The starting design is a 66-residue minibinder that lays its second and third helices against a mostly helical patch of a bacterial recombinase family protein. Nothing here has been assayed: the structures and all effects on binding are a model's predictions.

Target sequence: MARKSRKHPELTIPVSKDTVGYIRLSVLNRDPHGSVENQRLMIEEWGRQHQTPIMRYYIDNGFSGKRFDRPAFQEMLRDIEKSKIDCVVVKDLSRLGRDYITVGYYLEMFFPSKNVQFVSINDQFDTTDGITNRDKS

Starting binder sequence: MSRLEALIQRLARRRIISDRTVRIMRALIRMARRQMEEEGSGDDEEERAERVFMRLLRILIRMRRR

Predicted structure:
Amino acid sequence: MARKSRKHPELTIPVSKDTVGYIRLSVLNRDPHGSVENQRLMIEEWGRQHQTPIMRYYIDNGFSGKRFDRPAFQEMLRDIEKSKIDCVVVKDLSRLGRDYITVGYYLEMFFPSKNVQFVSINDQFDTTDGITNRDKS
Amino acid sequence: MSRLEALIQRLARRRIISDRTVRIMRALIRMARRQMEEEGSGDDEEERAERVFMRLLRILIRMRRR
């Protein structure tokens, strides 16, 4: 019985955003703040703050940001193409890559074209802040 | 790179590029600066990066006009 009714939280918003975390560590990375565990904890905290559970983590441990043929990254792209992912969260933009032209392509073209929200926590960056509703207006 | 940032701000004031595009370009410039500082890049690498960013900006402007 939901009389305690503090359980009237299904206030409408479908919590159907399939949100994933992407994590990358280079072979030479010794940054204790950049470890896989610390990146995961940061992304999970973002998810709690936004009432958005993280469905899955894609992890490329020991891969350079200068190349994009990383196995987990490519699997994530394939899952995006299959419409399985609605939001991708990273610690910062350098996790996505170090080739800034290619990163720009993903941010301006690829993610929006697939209706995928992209969030970089430490850059306070979110692709949906100014895009999706402009085309409908 | 400061010339590029001034250009981006000018284009934004004239509404040629969106606020989202401005945020993307600024984040990429910051990332490029960090990379150049880590690698000790000289003037040639900075000029090359500026040319690449100018090309990216033109591409983004074309896509917006669709």
């Amino acid at each position: 019985m939901a009389r305690k009714s503090r359980k009237h939280p299904e206030l409408t918003i479908p919590v159907s955003k399939d949100t994933v975390g992407y994590i990358r560590l280079s072979v030479l990375n010794r940054d204790p703040h950049g470890s896989v565990e610390n990146q995961r904890l940061m992304i999970e905290e973002w998810g709690r703050q936004h009432q958005t559970p993280i469905m899955r983590y894609y992890i490329d441990n020991g891969f350079s940001g200068k190349r994009f043929d990383r196995p987990a990254f490519q699997e994530m792209l394939r899952d995006i193409e299959k419409s399985k992912i609605d939001c991708v969260v990273v610690k910062d933009l350098s996790r996505l890559g170090r080739d800034y032209i290619t990163v720009g392509y993903y941010l301006e073209m690829f993610f929006p074209s697939k209706n995928v929200q992209f969030v970089s926590i430490n850059d306070q960056f979110d692709t949906t802040d100014g895009i999706t509703n402009r085309d409908k207006s | 790179m400061s010339r590029l940032e001034a250009l981006i701000q000018r284009l934004a004031r004239r509404r040629i590029i969106s606020d989202r595009t401005v945020r993307i370009m600024r984040a990429l410039i910051r990332m490029a600066r960090r990379q150049m500082e880590e690698e000790g890049s000289g003037d040639d690498e900075e000029e090359r990066a500026e040319r690449v960013f100018m090309r990216l900006l033109r591409i983004l402007i074309r896509m917006r006009r669709r």

Residues numbered up to 66 below are the binder's, and higher numbers are the target's. On helix 2, R20 forms a salt bridge with target E108, T21 hydrogen-bonds to the same glutamate, and I24 lies against L107, E108 and F125. Farther along, L28, M31 and A32 gather around target Y100, while Q35 and E39 meet R98. Helix 3 adds V52 and F53 at Y100, L56 at I101, L60 at E108 and M63 at M109. This design is the first baseline, and a variant takes its place only by improving on it.

Round 1 makes the replacements M31P and F53I, and predicted affinity decreases sharply. In the baseline, M31 rests against target L93, S94 and Y100, and F53 also leans on Y100. The model cannot place the variant reliably. Proline lacks the backbone NH that a helix needs, so it may distort helix 2, though losing the F53 ring could also matter.

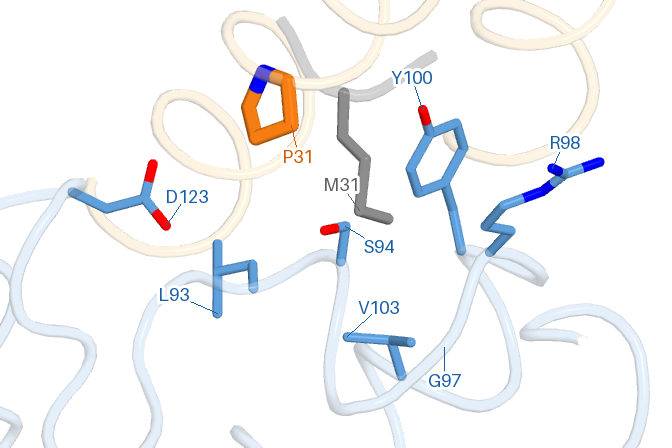
M31P, with the old side chain in gray, the new one in orange, and target residues including L93, S94 and Y100 in blue. In every panel, a dashed line is a polar contact in that particular model; the text follows the consensus of the predictions, so the two can differ.

Round 2, with R20I, A49G and L60W, is expected to give a weaker binder. I20 touches target T127 but gives up the arginine's salt bridge to E108 and its contact with P112. W60 stays against E108, and position 49 has no lasting contact before or after. Elsewhere, R23, F53 and L56 lose their packing on F125, Y100 and I101, respectively. The missing charge pair, a flexible glycine in helix 3 and the bulk of tryptophan could each contribute.

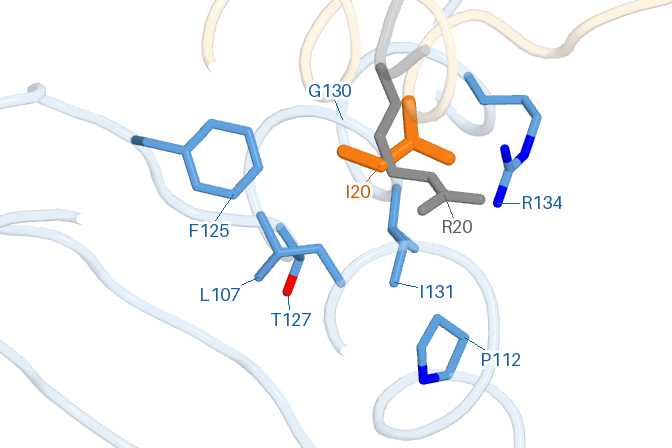
R20I beside target P112, F125 and T127.

Round 3 pairs A27K with L56Q and is predicted to destabilize the complex severely. A27 only grazes target L93, whereas L56 makes a hydrophobic contact with I101. The variant has no dependable binding mode, plausibly because both replacements put polar groups next to nonpolar target side chains.

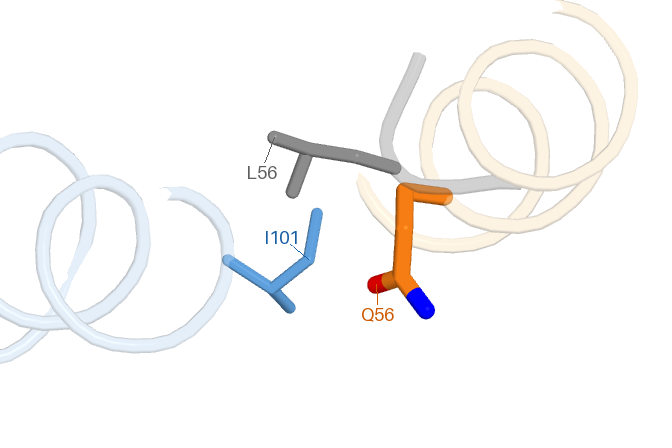
L56Q near target I101, with the variant laid onto the baseline's pose.

Round 4 introduces M31H and L60K, making the design less likely to bind, by the model. Methionine fits against target L93, S94 and Y100, and leucine against E108, but where the new side chains sit is uncertain. Histidine is stiffer and more polar than methionine and may fill that space poorly. Lysine could in principle pair with E108, yet no net benefit appears.

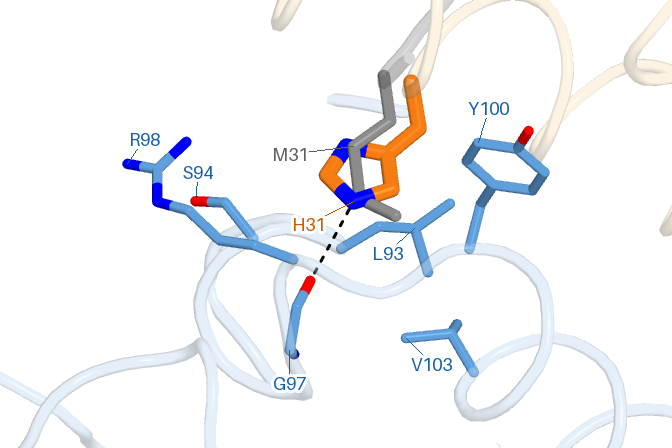
M31H among target L93, S94, Y100 and V103.

Round 5 combines E38W, F53I and L60N, a set predicted to be harmful. E38 has no persistent partner on the target, while F53 and L60 support helix 3 against Y100 and E108. Weakening those supports is a reasonable explanation, although the modelled complex is too uncertain to confirm it.

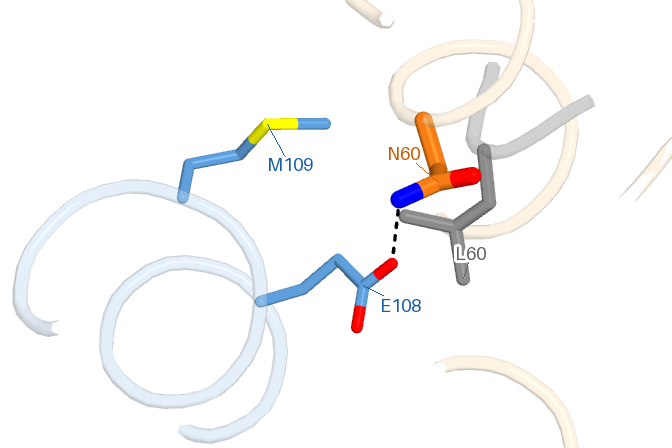
L60N next to target E108 and M109.

In round 6, T21S and Q35L decrease predicted affinity. Serine keeps the threonine's hydrogen bond to target E108, and leucine lies along R98 as glutamine does. These contacts do not explain the loss.

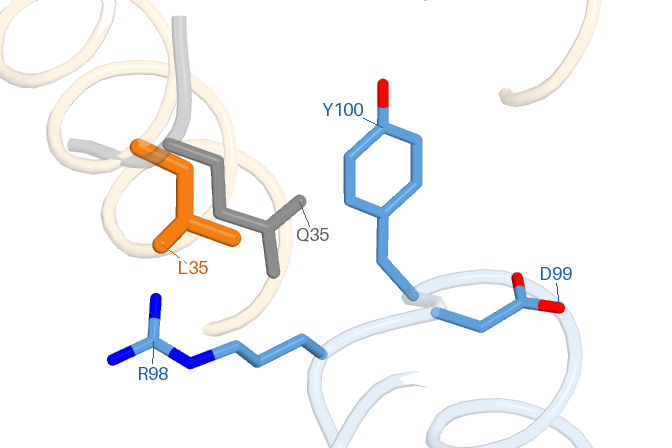
Q35L with target R98, D99 and Y100.

Round 7 tries F53H and L60E, and a much weaker binder is expected. Two hydrophobic contacts of helix 3, with target Y100 and E108, are handed to polar residues, and the model settles on no convincing arrangement. A glutamate at position 60 would face E108, so charge repulsion is a likely contributor.

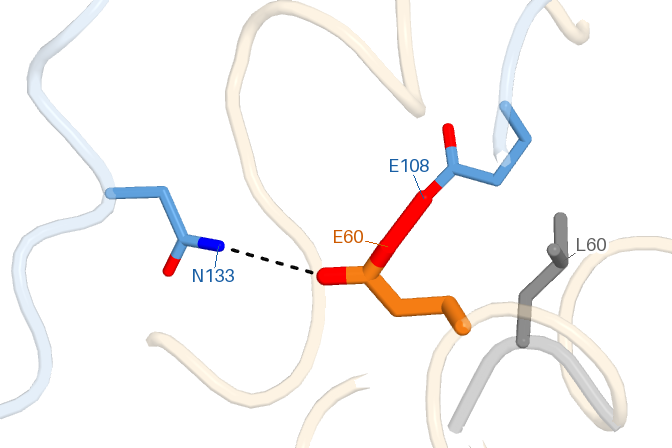
L60E with target E108 and N133.

Round 8 brings I24T and V52S, and predicted affinity increases. T24 keeps the isoleucine's contacts with target L107, E108 and F125, and adds a hydrogen bond to E108. S52 only brushes Y100 and I101, where valine sits snugly, and R23 loses its hold on F125 and the D126 backbone. Threonine's mix of methyl and hydroxyl may suit this border between nonpolar and acidic surface enough to outweigh those losses, though its effect is not isolated. Both replacements enter the baseline.

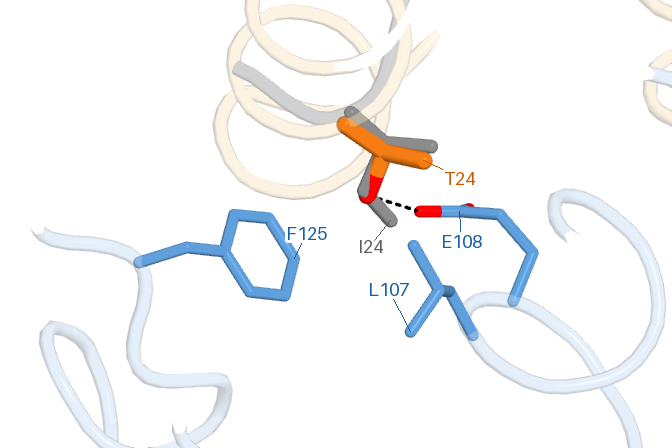
I24T against target L107, E108 and F125.

Round 9 applies T21S, R30G and Q35L, which together are predicted to stabilize the complex. S21 retains the hydrogen bond to target E108. G30 drops the arginine's bond to the D123 backbone, and L35 trades the glutamine's hydrogen bond to Y100, present in this baseline, for contact with R98. Meanwhile A27 settles onto F125, and L56 comes away from I101. Since T21S and Q35L are unfavorable together in round 6, the difference presumably lies in R30G, the round 8 replacements, or both. All three are carried forward.

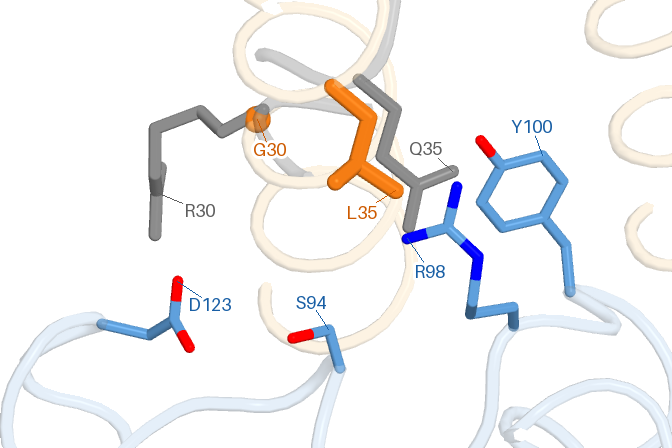
Q35L and R30G near target S94, R98, Y100 and D123.

With R20S and A49S in round 10, the design is far less likely to bind, by the model. R20 rests on target P112, whereas the short S20 just skims E108. Position 49 now lies against Y100, as either alanine or serine. A hydroxyl may be poorly accommodated beside that ring, but the contacts hardly account for so large a drop.

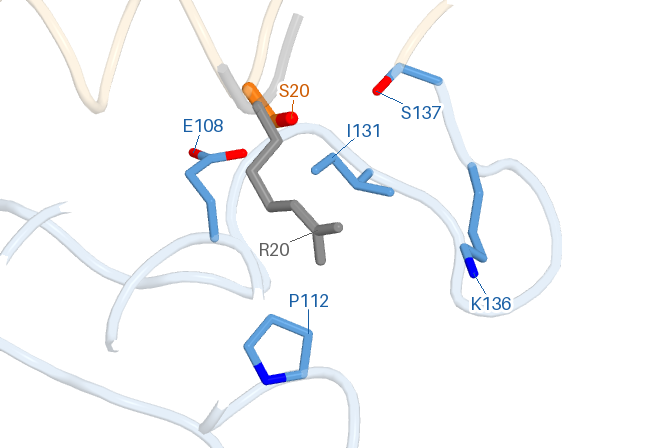
R20S near target E108, P112 and I131.

Round 11 makes F53L and L60Y, and the pair is predicted to be helpful. L53 preserves the contact with target Y100, so an aromatic ring seems unnecessary there. Y60 still lies against E108 but also reaches G104, packing on it and hydrogen-bonding to its backbone. Glycine has no side chain, which plausibly leaves room for the tyrosine and exposes the backbone to its hydroxyl. L28 also gains contact with Y100, and L56 and I59 with I101, suggesting a closer fit overall. The baseline takes both replacements.

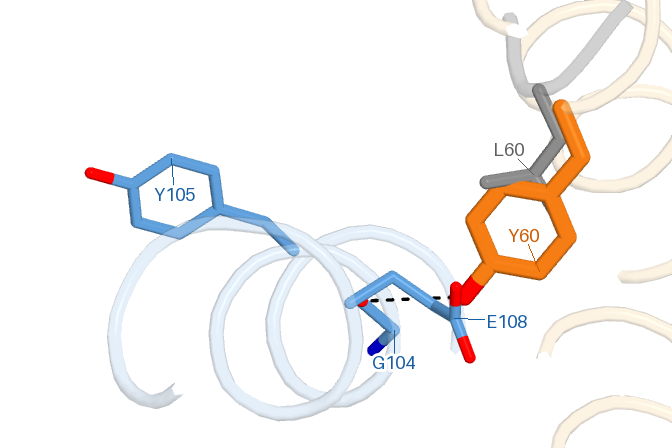
L60Y beside target G104, Y105 and E108.

Round 12 tests L56A and M63L, and predicted affinity falls. L56 spans target I101 and G104, while alanine scarcely reaches I101. L63 keeps the methionine's contact with M109, and L28 shifts from Y100 to G104. The space left empty at position 56 seems the likelier cause.

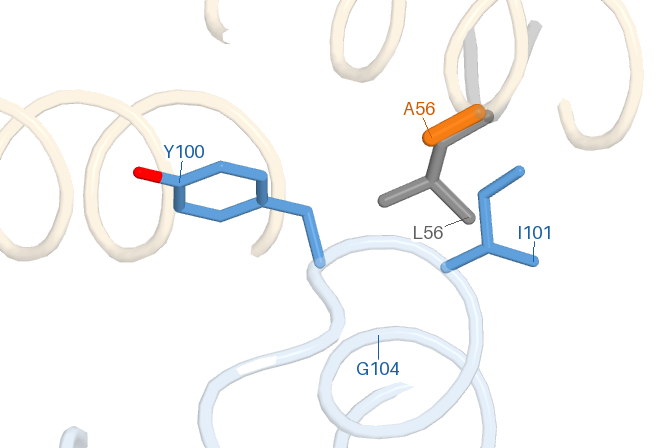
L56A facing target Y100, I101 and G104.

Round 13 combines S21Y, R23D and M31Y, which are predicted to be very harmful. Y21 touches target E108 without the serine's hydrogen bond. R23 loosely borders a stretch containing target D126 and D129, where an aspartate may be repelled, and D23 keeps only a faint contact with F125. Y31 retains the methionine's partners and adds a hydrogen bond to the G97 backbone. T24 picks up F125, but R20 leaves P112 and L28 leaves Y100, so the new contacts apparently fail to repay the disruption.

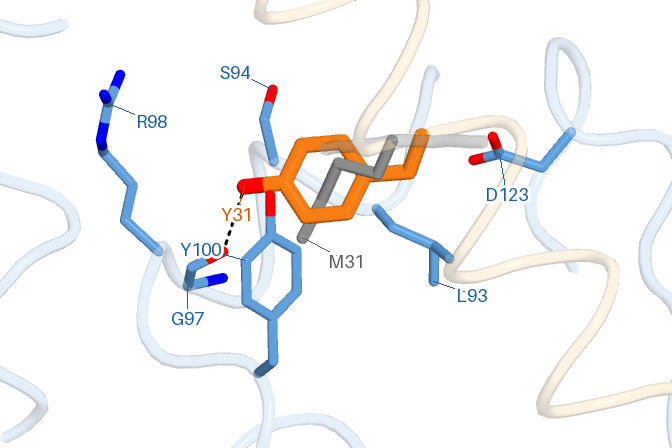
M31Y among target L93, S94, G97 and Y100.

Round 14, S21A with L53K, is predicted to destabilize the complex greatly. Alanine has no hydroxyl to continue the bond from S21 to target E108, and lysine brings a charge to where L53 meets Y100. Either could be costly, and the variant's placement is too unreliable to tell them apart.

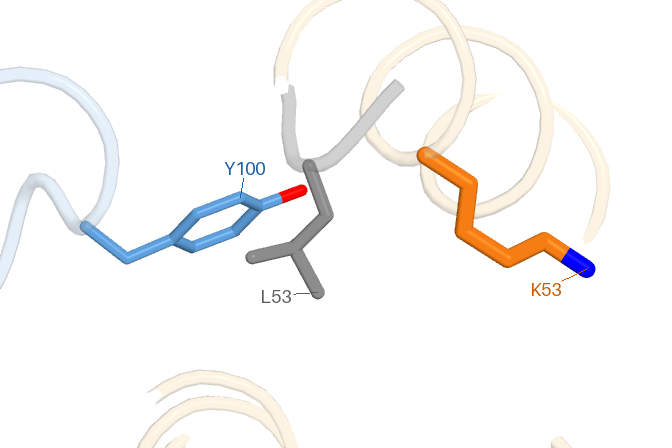
L53K next to target Y100.

In round 15, L35V and A49F are expected to make a far weaker binder. L35 lightly touches target R98 and Y100 in this baseline, and valine brushes only R98. F49 contacts Y100 as alanine does, but L28 and S52 both lose that tyrosine, while S21 gains a backbone hydrogen bond to E108. The large ring may crowd its neighbors off Y100, and valine's weaker preference for helices could add to the cost.

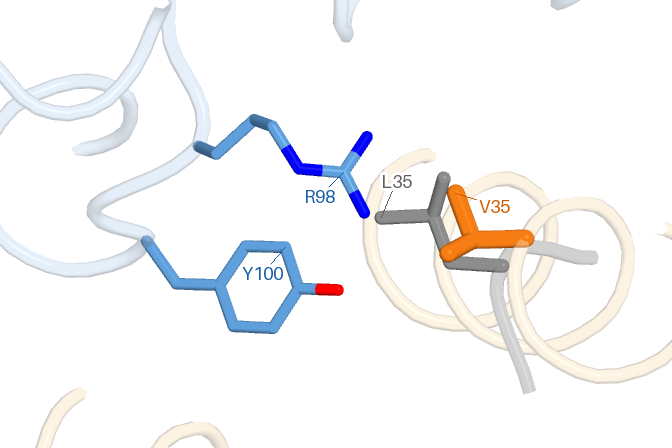
L35V beside target R98 and Y100.

Round 16 makes R20S and E47R, and the design is more likely to bind, by the model. Here R20 has a salt bridge to target E108 and lies against E108 and P112, and S20 exchanges these for a hydrogen bond to E108. Position 47 has no stable target contact either way, so any effect from it is probably indirect. The contrast with round 10 could reflect keeping A49, adding R47, or the intervening changes to helix 3. Both replacements are kept.

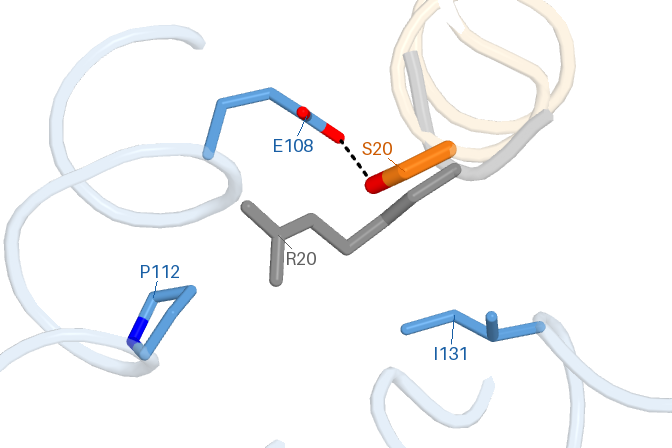
R20S with target E108, P112 and I131.

The round 16 design is the best overall, with a confidently modelled interface and a predicted affinity far above that of the start. It carries R20S, T21S, I24T, R30G, Q35L, E47R, V52S, F53L and L60Y.

Final binder sequence: MSRLEALIQRLARRRIISDSSVRTMRALIGMARRLMEEEGSGDDEERRAERSLMRLLRIYIRMRRR

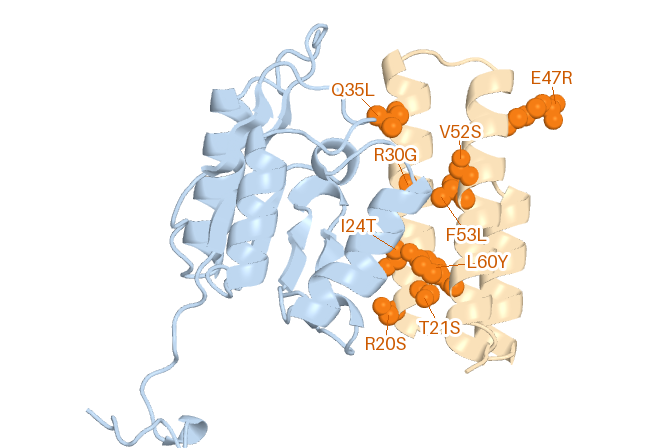
The whole final complex, with the target in pale blue, the binder in pale orange, and side chains that differ from the start as orange spheres.

Against this target, the predictions favor a largely hydrophobic cradle for Y100 next to a cluster of hydrogen-bond donors for E108. Because every round changes several residues, the preferences at single positions are inferences. The cradle uses medium-sized nonpolar side chains at binder L28, M31 and L53, with small ones at A32, A49 and S52. The donors are the short hydroxyl residues S20, S21 and T24, although serine at 20 is favored in only one of its two settings. On helix 3, the model prefers a full-sized leucine at 56 over target I101 and G104, and a tyrosine at 60 that reaches the G104 backbone. Around the edge, A27 meets target F125, L35 meets R98 and M63 meets M109, while R34 and E39 form salt bridges with D123 and R98, respectively.

The predictions argue against proline within helix 2, against charged or small polar residues at 53, 56 and 60, and against shrinking L56 or removing the short hydroxyl at 21. Every variant that replaces M31 or A49 is also predicted to bind more weakly, so those two are best left in place.